The target was the C-terminal domain-containing protein of a Proteobacteria-type TetR transcriptional regulator from Hyphomicrobiales.

Target sequence: MLTRLGKAFVEFLCQPSGISPLRTVMSIAERMPEVGRSFYEAGPMCGITRLGAHLDAQVEARVLKIEDTEVAAAQALDSCQSTMFKPLLFNAGGAPTEERVAYVVGIAVRTFLAAYQRR

The site was a mostly helical surface that mixed nonpolar side chains, such as Phe12, Ile28 and Phe39, with charged ones, such as Glu11, Arg31 and Arg50. The binder began as a 68-residue miniprotein that could not be placed on the target with confidence.

Starting design: NLFAFLDDISLDDLTEEELKELFKEEDDRAIRKVVKLFRKLKKNPDKYGVTDRAAKKIDDFLKAYPNQ

Structures were computed, and every verdict on binding came from a predicted interface score, not a measurement. A script chose the swaps, making each round's on the best design so far.

## Round 1: A54E

With A54E, in helix 3, the binder scored far above the start. The new glutamate formed a salt bridge with target Arg31. Alanine offers no such charge pairing, which probably helped settle the binder in one position. The swap was carried forward.

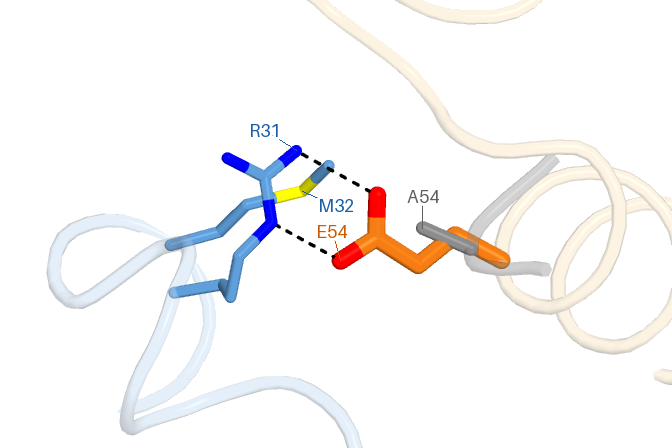
A54E beside target Arg31 and Met32, with the old side chain gray, the new one orange and target residues blue. Dashes in these pictures mark polar contacts in a single prediction; only those that persist from model to model count as bonds in the text.

## Round 2: E16Q

E16Q, in helix 2, left the ranking about level and was not kept. Both side chains rested on target Lys7 and Ala8. Glutamine gave up a salt bridge to Lys7 but replaced a like-charge encounter with target Glu11 with a hydrogen bond, while binder Glu17 now sat near that same acid. Gains and losses plausibly cancelled.

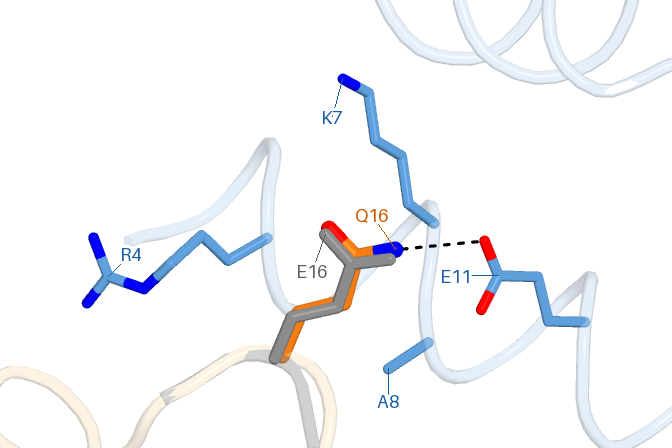
E16Q with target Arg4, Lys7, Ala8 and Glu11.

## Round 3: K20Y

The helix 2 swap K20Y ranked about the same as the best design so far. Lysine had lain against target Ala8 and formed a salt bridge with Glu11, whereas tyrosine leaned on target Glu11 and Phe12. Aromatic packing may have made up for the missing charge pair. The binder kept Lys20.

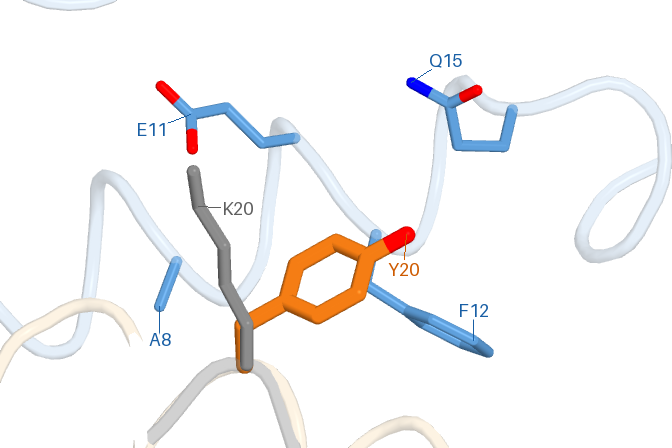
K20Y with target Ala8, Glu11, Phe12 and Gln15.

## Round 4: E54Q

E54Q was strongly disfavored by the calculation and was dropped. Glutamine settled against target Met32 in place of the salt bridge to Arg31, and binder Gly49 lost its backbone hydrogen bond to that arginine. A new contact between binder Lys33 and target Ala42 did not compensate. Since glutamine and glutamate are nearly the same size, charge was the likely difference.

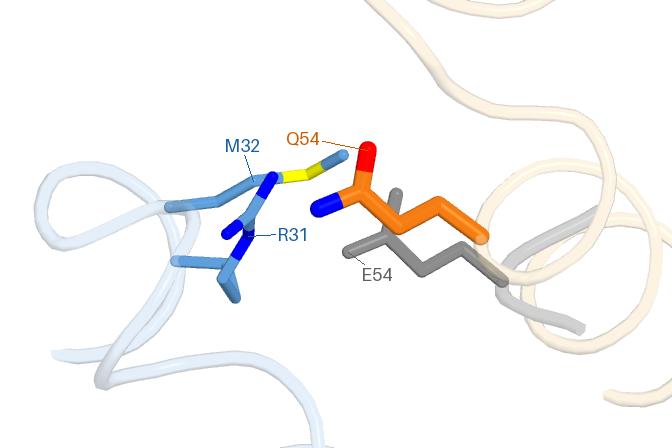
E54Q near target Arg31 and Met32.

## Round 5: K57H

K57H, in helix 3, scored below the best design so far. Lysine had stretched along target Ser27 and Ile28, hydrogen bonding to the serine, but histidine held no lasting contact. The shorter, stiffer side chain perhaps could not reach this patch. The binder retained Lys57.

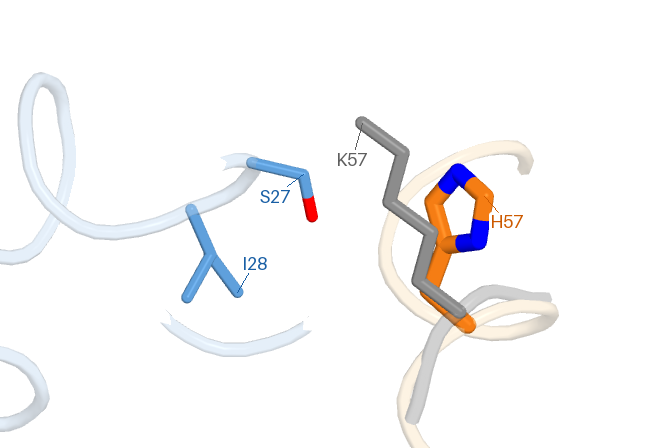
K57H near target Ser27 and Ile28.

## Round 6: D12R, E16L, K20L, E54T

Together, D12R, E16L, K20L and E54T ranked far worse and were discarded. The variant had no reliable placement. Binder Asp12, in a loop, had touched target Met1 and made a backbone hydrogen bond to Arg4. The other three positions had formed salt bridges with target Lys7, Glu11 and Arg31, respectively. Round 4 made the loss of binder Glu54 a suspect, though no swap was isolated here.

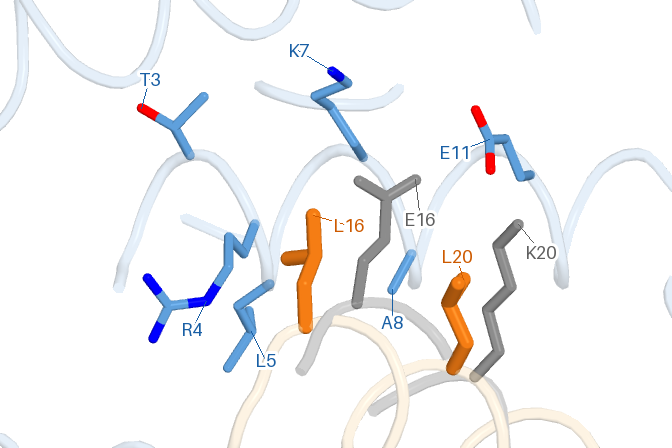
E16L and K20L laid onto the earlier design's pose, near target Arg4, Lys7, Ala8 and Glu11.

## Round 7: L11V, K20G, L41I, Y65Q

The set L11V, K20G, L41I and Y65Q ranked worse and was not adopted. The binder's shorter Val11 kept target Met1 and His54 but lost Arg50 and Leu51. Binder Gly20 lost the salt bridge to target Glu11 and only grazed Ala8. Binder Gln65 loosened the contact with target Pro21, while binder Ile41 still met target Met32. Contacts also shifted elsewhere, including some gains, but thinner packing at the swapped positions may have outweighed them.

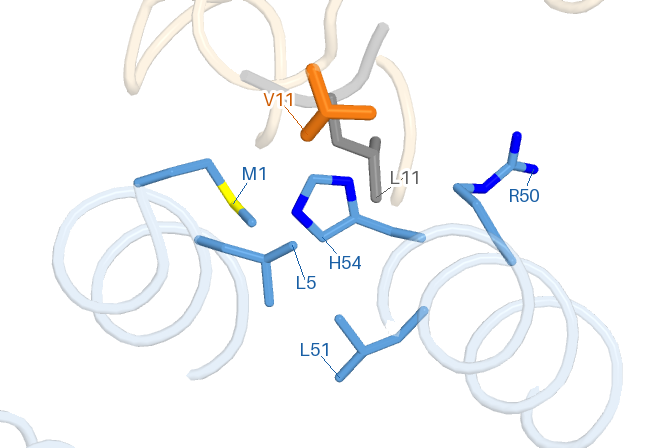
L11V among target Met1, Leu5, Arg50, Leu51 and His54.

## Round 8: L11F, L14Q, E54Y, Y65L

Combining L11F, L14Q, E54Y and Y65L gave a variant that scored far below the best design so far and was set aside. It could not be positioned confidently. Tyrosine could not reproduce the salt bridge to target Arg31, and phenylalanine may have crowded the space by target Leu51 and His54. Binder Leu14 had made a backbone hydrogen bond to target Arg4, and binder Tyr65 had rested on target Pro21, so all four swaps altered interface residues.

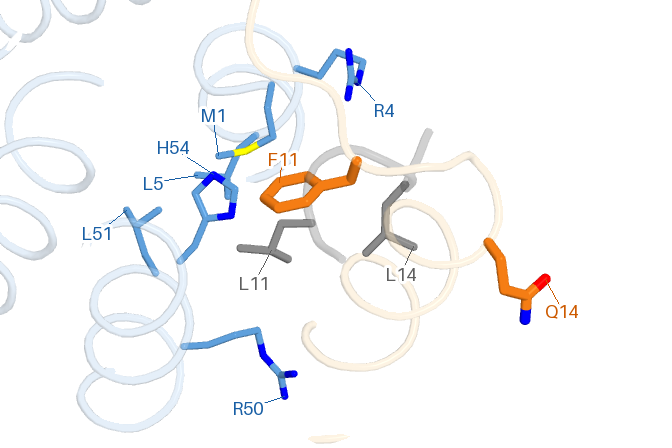
L11F and L14Q laid onto the earlier design's pose, near target Met1, Arg4, Leu51 and His54.

## Round 9: T15W

The loop swap T15W was disfavored and went no further. Threonine had made no stable contact with the target. Tryptophan merely brushed target Arg4, and neighboring binder Glu16 came off target Ala8. The large ring may have disturbed the start of helix 2 while adding little of its own.

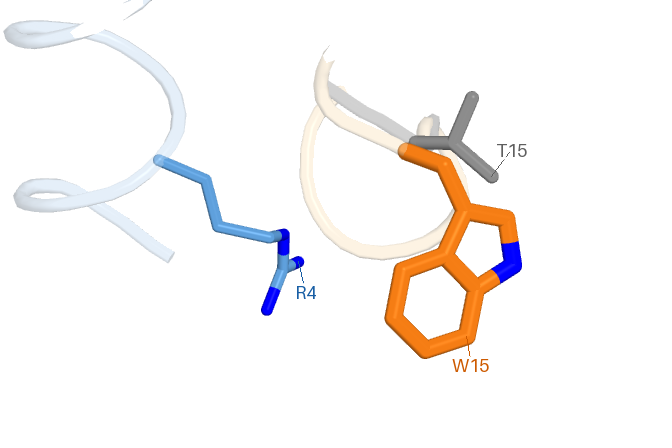
T15W beside target Arg4.

## Round 10: I31S, V34H, F38E, F61M

With I31S, V34H, F38E and F61M, the design ranked far worse, and none was kept. No dependable bound arrangement emerged. The original residues had formed a nonpolar face across helices 2 and 3, covering target Pro21, Thr24, Val25, Ile28, Val35 and Phe39. Burying polar or charged groups there would probably be costly, although the individual effects could not be separated.

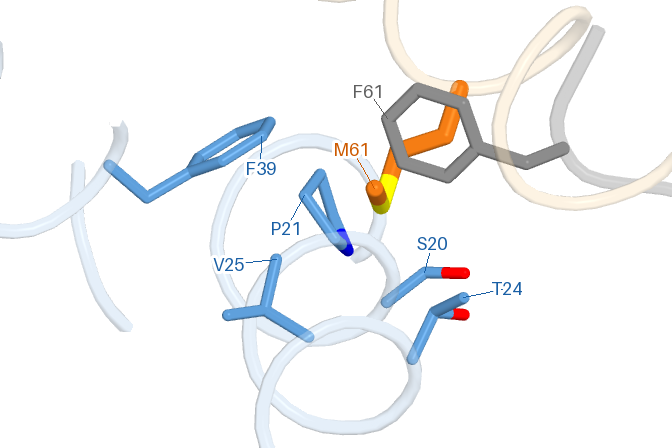
F61M with target Ser20, Pro21, Thr24, Val25 and Phe39.

## Round 11: E26I

E26I, in helix 2, ranked better and joined E54 in the best design so far. Glutamate had touched target Cys46 and formed a salt bridge with Arg50. Isoleucine lost that bridge but covered target Gly43 as well as Cys46, while binder Leu22 came away from target Arg50. Glycine leaves a shallow hollow on a helix, and filling it with a nonpolar group apparently counted for more than this charge pair.

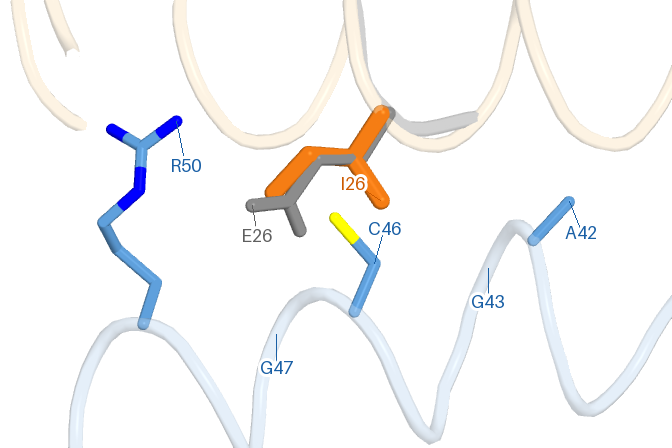
E26I facing target Ala42, Gly43, Cys46, Gly47 and Arg50.

## Round 12: L6E, L22Y, F23M, V34F

L6E, L22Y, F23M and V34F were heavily disfavored as a group and abandoned. The binder's placement became uncertain. Its Leu6 and Leu22 had made little or no contact, but its Phe23 had nestled among target Leu5, Ala8, Phe9 and Phe12, and its Val34 against target Val25 and Phe39. Removing one ring and forcing another into a valine-sized space could have spoiled the fit.

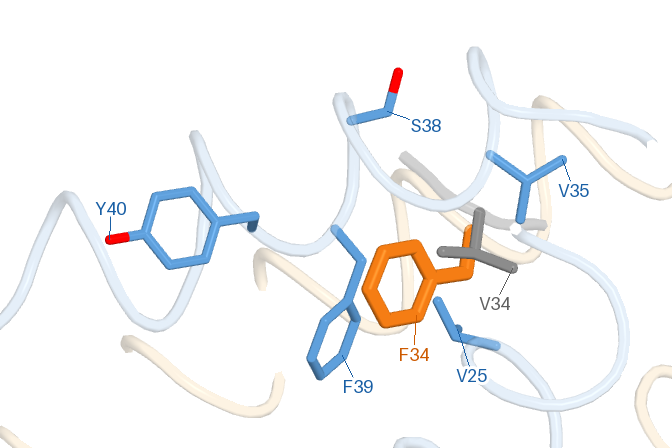
V34F laid onto the earlier design's pose, near target Val25, Val35, Ser38 and Phe39.

## Round 13: E16K, F23L, F38I, E54S

A variant carrying E16K, F23L, F38I and E54S scored far below the best design so far and was dropped. Binder Lys16 gained salt bridges to target Glu11 and Glu98. However, binder Leu23 lost target Leu5, binder Ile38 lost target Thr24 and Ile28, and binder Ser54 scarcely reached target Arg31. Binder Val34 and Lys57 also shed contacts. The new charge pairs seemed unable to offset reduced packing and the missing bridge to Arg31.

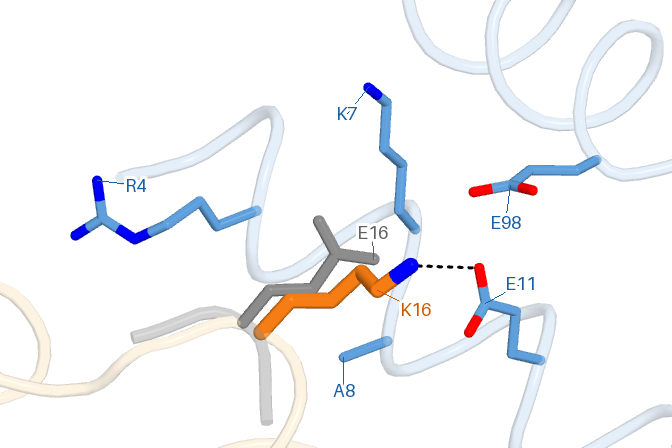
E16K with target Arg4, Lys7, Ala8, Glu11 and Glu98.

## Round 14: E16Q, K24A, D27Q, K57I

E16Q, K24A, D27Q and K57I were jointly favored by the calculation, and all were carried forward. Binder Gln27 kept target Phe12, reached Pro21 and hydrogen bonded to the backbone of Ser17. Binder Ala24 still touched target Phe12, and binder Gln16 again hydrogen bonded to target Glu11, which lost its salt bridge with binder Lys20.

Binder Ile57 gave up the hydrogen bond to target Ser27 but stayed in light contact with that patch, while binder Glu54 added packing against target Ile28 and Met32. Gln27 was a plausible contributor, but only E16Q had been tried alone, with little effect.

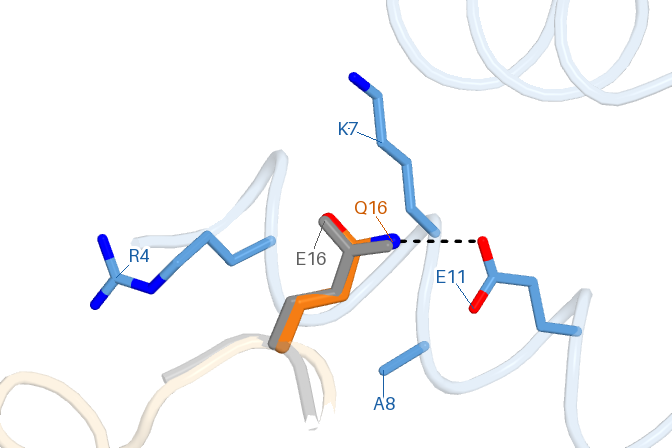
E16Q beside target Arg4, Lys7, Ala8 and Glu11.

## Round 15: A24Q

A24Q, in helix 2, made no appreciable difference to the ranking, so alanine stayed. Glutamine kept the contact with target Phe12 and added a hydrogen bond to Ser17, but binder Gln27 slipped off target Pro21. One contact may simply have been traded for another.

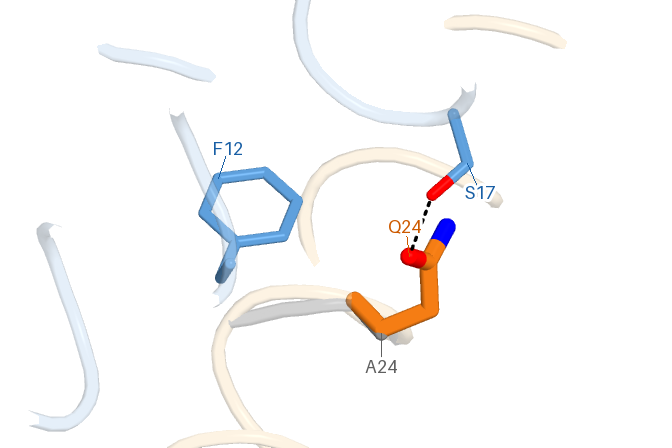
A24Q near target Phe12 and Ser17.

## Round 16: L6R, D12S, F23Y, I26W

L6R, D12S, F23Y and I26W together scored roughly even with the best design so far and were not retained. Binder Arg6 lost a marginal contact with target Arg50. Binder Ser12 lost target Met1 but preserved the backbone hydrogen bond to Arg4. Binder Tyr23 held target Leu5, Phe9 and Phe12, though not Ala8, and binder Trp26 covered target Cys46, Gly47 and Arg50 while leaving Gly43. Both aromatic replacements appeared tolerable, at least in this combination.

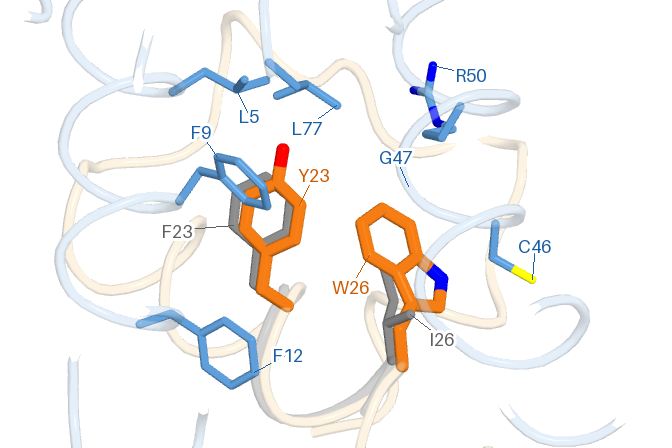
F23Y and I26W with target Leu5, Phe9, Phe12, Cys46, Gly47 and Arg50.

## The design and its interface

The overall best design came from round 14 and carried E16Q, K24A, E26I, D27Q, A54E and K57I. It ranked far better than the start, with a confidently predicted interface.

Final design: NLFAFLDDISLDDLTQEELKELFAEIQDRAIRKVVKLFRKLKKNPDKYGVTDREAKIIDDFLKAYPNQ

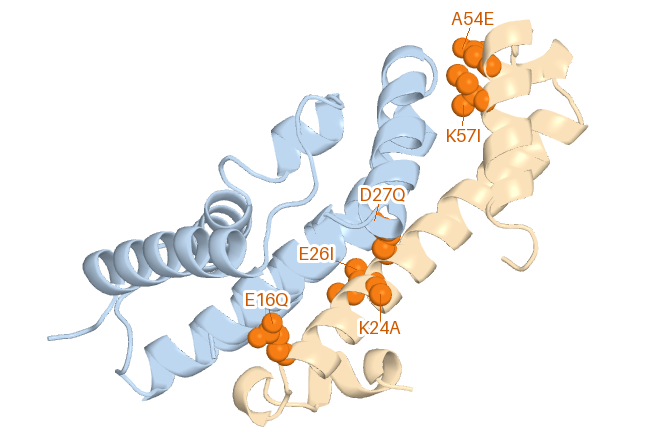
The whole final complex, with the target pale blue, the binder pale orange and side chains that differ from the start as orange spheres.

The predictions most clearly favored glutamate at binder position 54, paired with target Arg31. They also favored a nonpolar side chain at 26, over target Gly43 and Cys46. Evidence from grouped swaps was less direct, but pointed to an aromatic ring at 23 against target Phe9 and Phe12, leucine at 11, and a nonpolar face of binder Ile31, Val34, Phe38 and Phe61. Glutamine at 27 may have helped by reaching the target's backbone at Ser17.

Binder positions 16, 20 and 24 each tolerated a single swap, and extra polar contacts did not reliably improve predicted binding. The calculation disfavored removing the charge at 54, putting histidine at 57 or tryptophan at 15, and combinations that made the nonpolar face polar or markedly changed the size of its side chains.